The target is a methyltransferase from Bacillales, or possibly one domain of it. The binding site centers on a stretch of strand, loop and helix, with the start of the chain and a further loop alongside. The binder is an antibody Fv with a heavy chain (HC) and a light chain (LC).

Target sequence: MARKISLYVDVPAVGQTLNFLVPGSMKVGNIIDLIVKIIHEEFHGIQAKKRGLMLVDTKNKVILNKNFNCLELDIHDGSNLMLM

Starting design: VH: EVQLQESGPSLVKPSQTLSLTCSVTGDSISVDMLSWIRKFPGNKLEYMGYILDDDSTNYHPSLKSRISITRDTSKNQYYLQLNSVTTEDTATYYCASNGGSVWGAGTTVTVSS VL: DIVLTQSPATLSVTPGDSVSLSCRASQSVEGYLHWYQQKSHESPRLLIKYASNLESGIPSRFSGSGSGTDFTLSINSVETEDFGMYFCQQRYQYPFTFGGGTKLEIK

Predicted complex (target, then binder):
């Protein structure tokens, strides 16, 4: 059974840091889609951009490749990310 | 801490299957991704592939038809199987965890008649 | 496949010298370049990930820089335990590939 990892994602568009529990094998592109869906559902009246969004690892200063999963990118429990 | 140790035969004949084991000791729960890498004579390194904690795998395209990476979580062991070997598969084989943070000591395999 | 070209192939230095090792990629790997050290009769050791992020336990005399296609590993004041092989690796695109290595040796 695959473990889930806890991610902290700073989302400037809504002025909040959100916490997500995702499988390590989940691709970054799908994580972005999940965040956009949650923003749409939780923050009515705020339109998150659907295209051009990037997930950034702020400690390592790298834009995360949408086609890679968290484990390939060495992302662990408590990683600090930013959606921009 | 995590320790990795490769084991298996040091000599394999051409056309046979090379089978290696990577044994994990210490904090084995922290291993989410296990990779196999080999080093050829002449110091050339090749990333062979990985297995994740959901058993999904990814293999080097040139090896895809003859490689298998598997695991047994009850034994904390990972396995490399390489079919139909030739002398060009002579190398030192390593397992490595989580993006290369920990490597095994390596095991040298010679493919020869 | 992305080809990584390391230069020089061999670098002969005296302990105390400062050195730079080059890794050039055949196409952009953005920041997805990692550095390993391998001493004689040892397994590789991860030094730097994502071009510039020093791994825990690695001495601060090691540093990395670059992005895109041109990357440098620097060692400030080489120590006797630093002699060995240095490899770069890209994890930007499958298959992940390594450079041919630079041998750092005493002279």
């Amino acid at each position: 059974m695959a473990r889930k990892i806890s991610l902290y994602v700073d989302v400037p568009a809504v002025g909040q840091t959100l916490n997500f529990l995702v499988p390590g094998s989940m691709k970054v592109g799908n994580i972005i889609d999940l965040i956009v869906k949650i923003i749409h559902e939780e923050f009515h009246g705020i339109q998150a951009k659907k295209r051009g969004l990037m997930l950034v690892d702020t400690k390592n200063k790298v834009i995360l490749n949408k086609n890679f999963n968290c484990l390939e990118l060495d992302i662990h429990d408590g990683s600090n990310l930013m959606l921009m | 801490e995590v320790q990795l140790q490769e084991s298996g035969p040091s000599l394999v004949k051409p056309s046979q299957t090379l089978s290696l084991t990577c044994s994990v000791t210490g904090d084995s729960i922290s291993v989410d991704m296990l990779s196999w890498i080999r080093k050829f004579p002449g110091n050339k390194l090749e990333y062979m592939g990985y297995i994740l904690d959901d058993d999904s795998t990814n293999y080097h395209p040139s090896l895809k038809s003859r490689i298998s990476i598997t695991r047994d979580t009850s034994k904390n062991q990972y396995y490399l199987q390489l079919n139909s070997v030739t002398t060009e598969d002579t190398a030192t084989y390593y397992c490595a965890s989580n993006g290369g943070s920990v490597w095994g000591a390596g095991t040298t395999v010679t493919v020869s008649s | 496949d992305i080809v990584l070209t390391q230069s020089p192939a061999t670098l002969s230095v005296t302990p105390g010298d400062s050195v730079s090792l080059s890794c050039r990629a055949s196409q952009s790997v953005e920041g997805y370049l990692h550095w390993y050290q391998q001493k004689s009769h040892e397994s590789p050791r991860l030094l730097i990930k994502y071009a510039s992020n020093l791994e825990s336990g690695i001495p601060s005399r090691f540093s990395g820089s670059g992005s895109g296609t041109d990357f440098t590993l620097s060692i400030n004041s080489v120590e006797t335990e630093d002699f060995g092989m240095y490899f770069c690796q890209q994890r930007y695109q499958y298959p992940f590939t390594f450079g041919g290595g630079t041998k750092l040796e005493i002279k």

Numbering is sequential along each chain, and residues without an HC or LC label belong to the target. All structures and binding effects here are computed, and none has been measured. Each trial modifies the current lead, initially the starting design, and is compared with it.

## Trial 1

HC D32, in CDR-H1, forms a salt bridge with R3 and touches L71, while LC F96, in CDR-L3, rests against F68. What do HC D32M and LC F96Y do?

The pair is predicted to be harmful and is dropped. Methionine only grazes L71. The tyrosine hydrogen-bonds to E72, but neighboring LC Y94 loses both E72 and F68. Either change could be responsible.

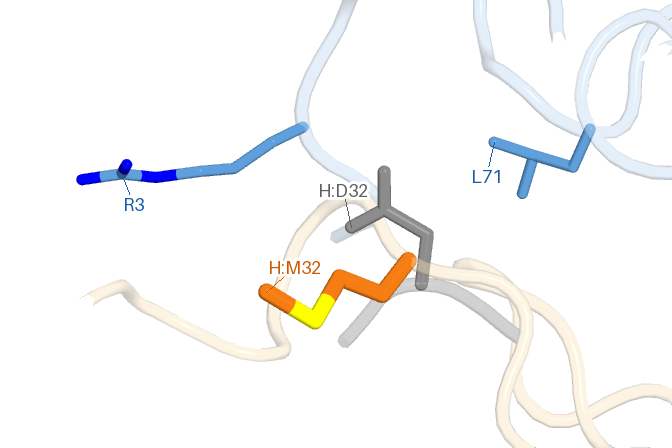
HC D32M near R3 and L71, with the old side chain gray, the new one orange and target residues blue. Dashes in these pictures mark polar contacts in a single prediction; some don't hold up in repeat predictions, and the text doesn't count them.

## Trial 2

In CDR-H1, HC I29 has no lasting target contact and HC M33 lies against L71 and E72. How do HC I29S and HC M33I fare?

They are predicted to be harmless, with no gain, so the lead stands. Isoleucine keeps L71 but loses E72, while the serine's backbone hydrogen-bonds to R3. These small changes may offset each other.

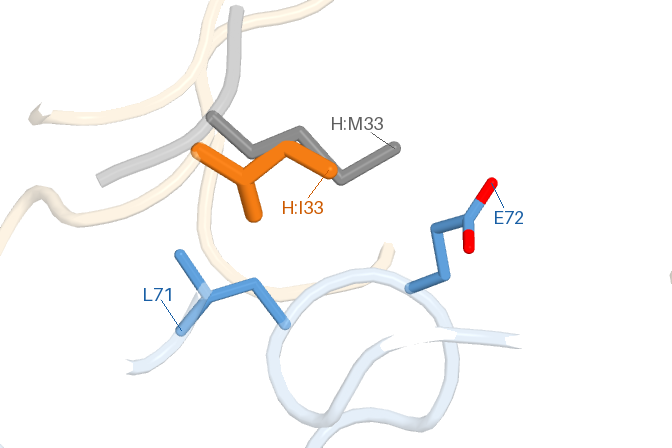
HC M33I beside L71 and E72.

## Trial 3

What follows from HC S30V, at a CDR-H1 position without stable contact, and HC L52Q, where a CDR-H2 leucine meets S25 and L71?

The prediction is that they are harmful, and neither is kept. Valine brushes R3. Glutamine retains L71 and hydrogen-bonds to N69, but LC Y94 loses its contacts. A polar amide may suit the hydrophobic L71 less well than leucine does.

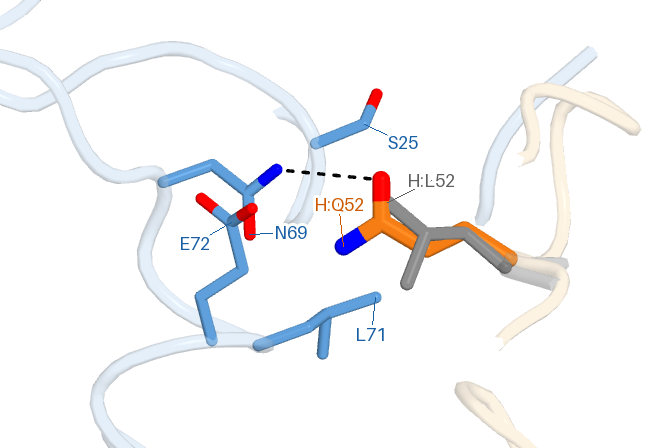
HC L52Q with S25, N69, L71 and E72.

## Trial 4

LC Y32, in CDR-L1, covers V62, N65 and L73 and hydrogen-bonds to the backbone of I63 and N65. LC N53, in CDR-L2, touches and hydrogen-bonds to N60. What about LC Y32H with LC N53K?

This combination is predicted to be very harmful and is discarded. The smaller histidine holds only V62 and the I63 backbone, while lysine loses N60 and approaches K59. Reduced packing and repulsion between positive charges probably both contribute.

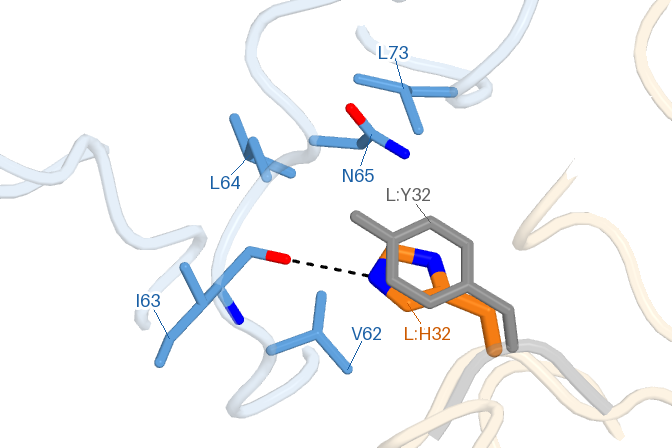
LC Y32H among V62, I63, L64, N65 and L73.

## Trial 5

HC Y50, in CDR-H2, touches E72 and hydrogen-bonds to it. LC Y94, in CDR-L3, also bonds to E72 and leans on F68. What happens with HC Y50E and LC Y94T?

These substitutions are predicted to be severely harmful, leaving the lead unchanged. The variant cannot be placed reliably on the target, so its contacts are unknown. Plausibly, losing both rings and putting an acid beside E72 undermines the interface.

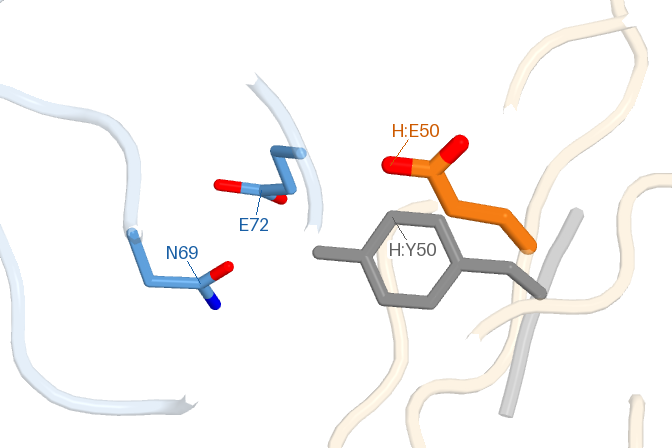
HC Y50E near N69 and E72.

## Trial 6

HC D53, in CDR-H2, touches A2. How does HC D53E fare alongside HC I29S, at a position lacking stable contact?

Together they are predicted to be harmful and are set aside. Glutamate hydrogen-bonds to the R3 backbone, and serine finds no partner. The contacts do not explain the decline.

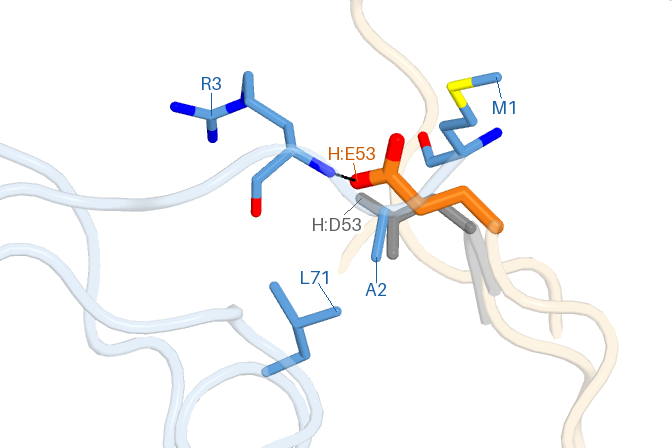
HC D53E with M1, A2, R3 and L71.

## Trial 7

What if HC D53N alters the contact with A2 while LC Y32L replaces the ring spanning V62, I63, N65 and L73?

The result is predicted to be very harmful, and the lead stays. Asparagine skims R3 and L71, leucine keeps only V62, and LC Y94 loses its contacts. Together with trial 4, this suggests that LC position 32 needs tyrosine's reach and hydroxyl, though neither trial isolates it.

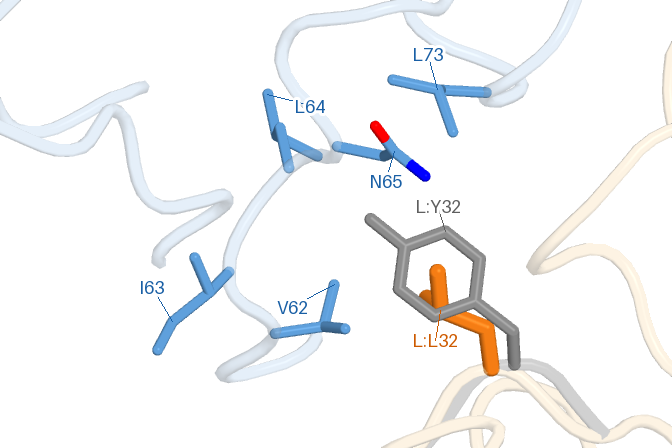
LC Y32L among V62, I63, L64, N65 and L73.

## Trial 8

HC S30 has no regular partner, whereas framework residue LC K49 forms a salt bridge with D74. What comes of HC S30Q and LC K49N?

Predicted to be harmful, the pair is dropped. Glutamine gains no contact, and the shorter, neutral asparagine scarcely reaches D74. The lost charge pairing is a likely cause.

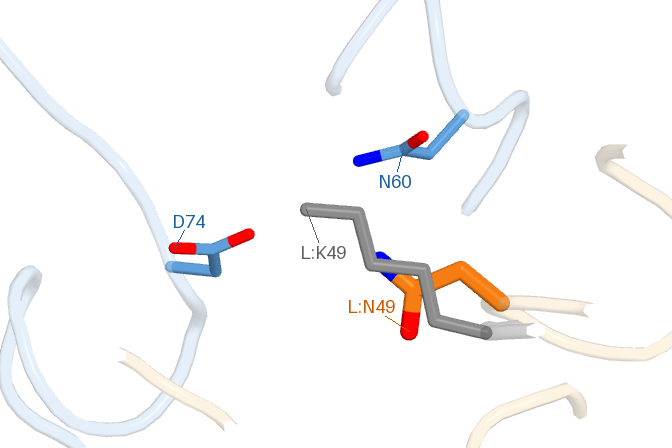
LC K49N near N60 and D74.

## Trial 9

HC I29 makes no lasting contact, and LC N53 bonds to both the side chain and backbone of N60. What is the effect of HC I29S with LC N53T?

They are predicted to be helpful, and both enter the current lead. Serine grazes R3, and threonine still hydrogen-bonds to N60, while LC Y32 loses some packing. These contacts offer no clear reason for the gain.

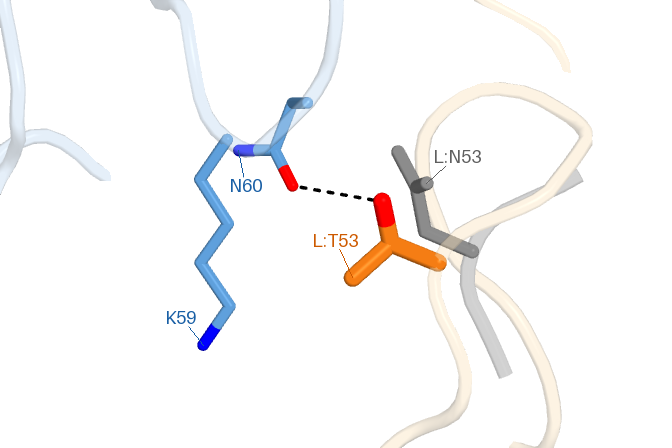
LC N53T beside K59 and N60.

## Trial 10

LC Y94 touches F68 and hydrogen-bonds to E72. What does LC Y94L do alone?

It is predicted to be helpful and is carried forward. Leucine keeps F68 and gives up the E72 bond. The LC Y92 backbone now bonds to N65 and HC L52 reaches E72, while HC M33 loosens and the HC D54–S25 and LC K49–D74 links lapse. Hydrophobic contact with F68 seems to matter more here than the hydroxyl.

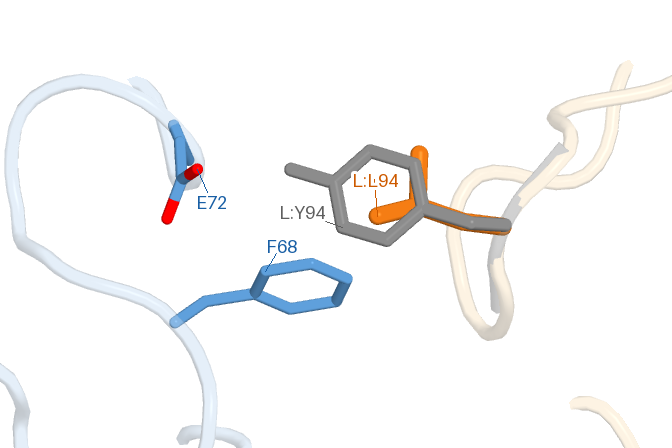
LC Y94L with F68 and E72.

## Trial 11

HC D32 pairs with R3 and touches L71. How does HC D32L compare?

The substitution is predicted to be harmless but brings no advantage, so aspartate stays. Leucine lies against R3 and L71, and the LC K49–D74 bridge returns. Packing can apparently stand in for the R3 salt bridge.

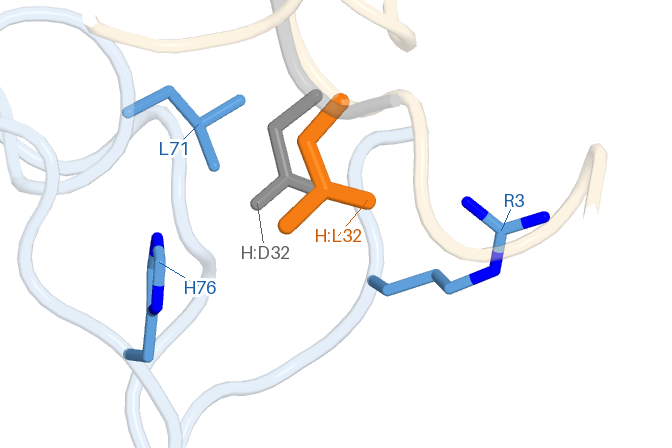
HC D32L near R3, L71 and H76.

## Trial 12

LC T53 hydrogen-bonds to N60. What does the reversion LC T53N do?

It is predicted to be harmful, so threonine remains. Asparagine keeps the bond and adds packing against N60, and the LC K49–D74 bridge reappears. Contacts therefore do not explain the preference, but this isolated change suggests that threonine contributed in trial 9.

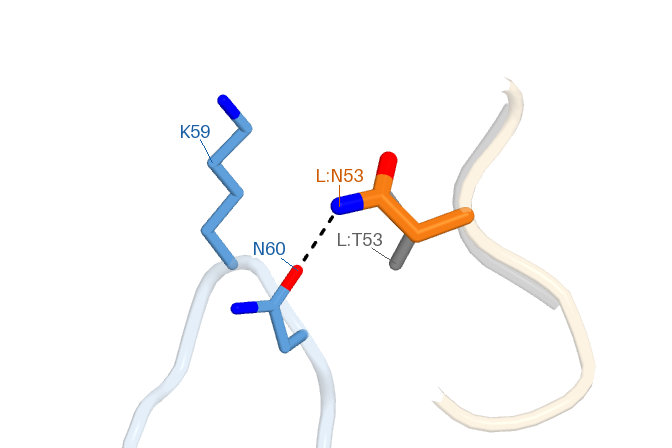
LC T53N beside K59 and N60.

## Trial 13

HC Y50 touches and bonds to E72, and LC G31, in CDR-L1, just reaches V62. What follows from HC Y50L and LC G31S?

The pair is predicted to be severely harmful and is discarded. As in trial 5, no dependable binding arrangement emerges. Both variants remove HC Y50, suggesting that its hold on E72 matters, although the accompanying substitutions may share the blame.

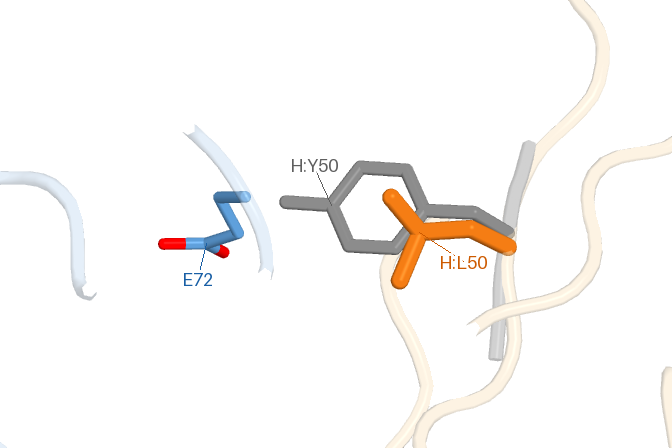
HC Y50L near E72, with the variant laid onto the earlier design's pose.

## Trial 14

HC M33 now only brushes L71 and E72, and LC V29, in CDR-L1, has no stable contact. How do HC M33F and LC V29I fare?

They are predicted to be harmful, and the lead holds. Phenylalanine presses against L71 and E72, while HC L52 loses E72 and isoleucine gains nothing. The ring may crowd its neighbor, or isoleucine may disturb its own loop.

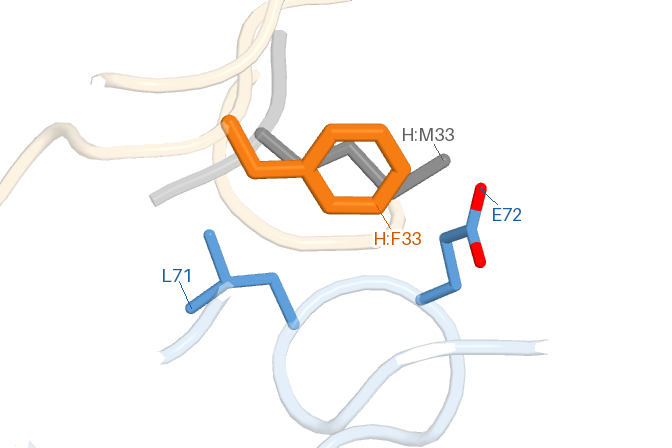
HC M33F beside L71 and E72.

## Trial 15

HC L52 rests against L71 and E72, and LC T53 bonds to N60. What about HC L52I with LC T53N?

The prediction is that they are harmful, so neither is retained. Isoleucine only skims S25, N69 and L71, while asparagine regains its original N60 contacts. Since LC T53N was unfavorable alone, the cost of isoleucine's looser fit is uncertain.

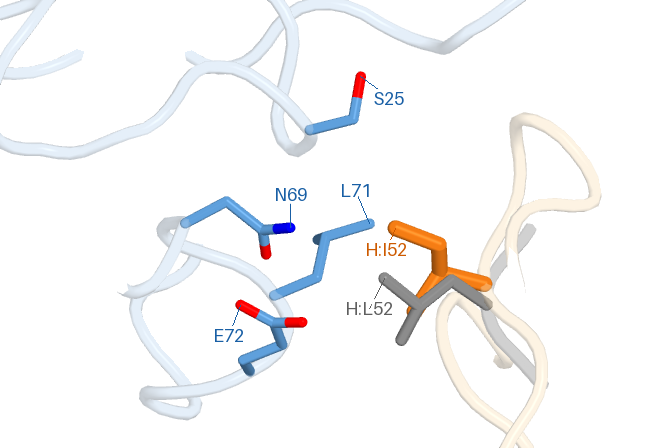
HC L52I with S25, N69, L71 and E72.

## Trial 16

HC D53 lightly contacts A2, R3 and L71, and LC F96 meets F68. What do HC D53F and LC F96W do?

This pair is predicted to be helpful and becomes part of the lead. Phenylalanine nestles against R3, I5, G24 and L71, and tryptophan spans F68 and E72. HC D32 and HC N98 reach H76, and HC D54 bonds to S25 again. The larger rings probably bury more surface, though their contributions cannot be separated.

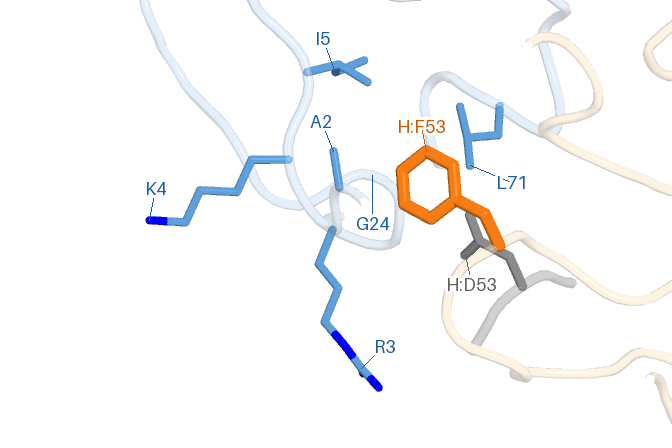
HC D53F among A2, R3, K4, I5, G24 and L71.

## What the target favors

The best design carries HC I29S, HC D53F, LC N53T, LC Y94L and LC F96W. It is predicted to bind far better than the starting design, with a confidently modelled interface.

Final design: VH: EVQLQESGPSLVKPSQTLSLTCSVTGDSSSVDMLSWIRKFPGNKLEYMGYILFDDSTNYHPSLKSRISITRDTSKNQYYLQLNSVTTEDTATYYCASNGGSVWGAGTTVTVSS VL: DIVLTQSPATLSVTPGDSVSLSCRASQSVEGYLHWYQQKSHESPRLLIKYASTLESGIPSRFSGSGSGTDFTLSINSVETEDFGMYFCQQRYQLPWTFGGGTKLEIK

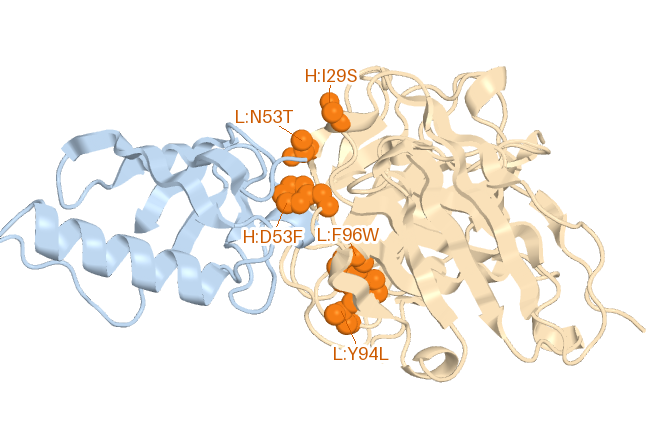
The final complex, with the target pale blue, the binder pale orange and side chains that differ from the start as orange spheres.

The predictions favor keeping tyrosine at HC 50, facing E72, and at LC 32, spanning V62 to N65 and L73. LC Y50, never varied, also engages N60, V62 and L73. Hydrophobic side chains suit the patches around L71 (HC L52 and HC F53) and F68 (LC L94 and LC W96). Among polar contacts, the predictions favor threonine at LC 53 for N60 and, more tentatively, lysine at LC 49 for D74. HC 32 accepts either aspartate or leucine.

They argue against replacing HC Y50 or LC Y32 with smaller residues, placing a positive charge near K59 or an acid near E72, and assuming that extra contacts mean a better design. Most of this evidence comes from paired substitutions, so the firmest preferences are those tested alone: leucine over tyrosine at LC 94 and threonine over asparagine at LC 53.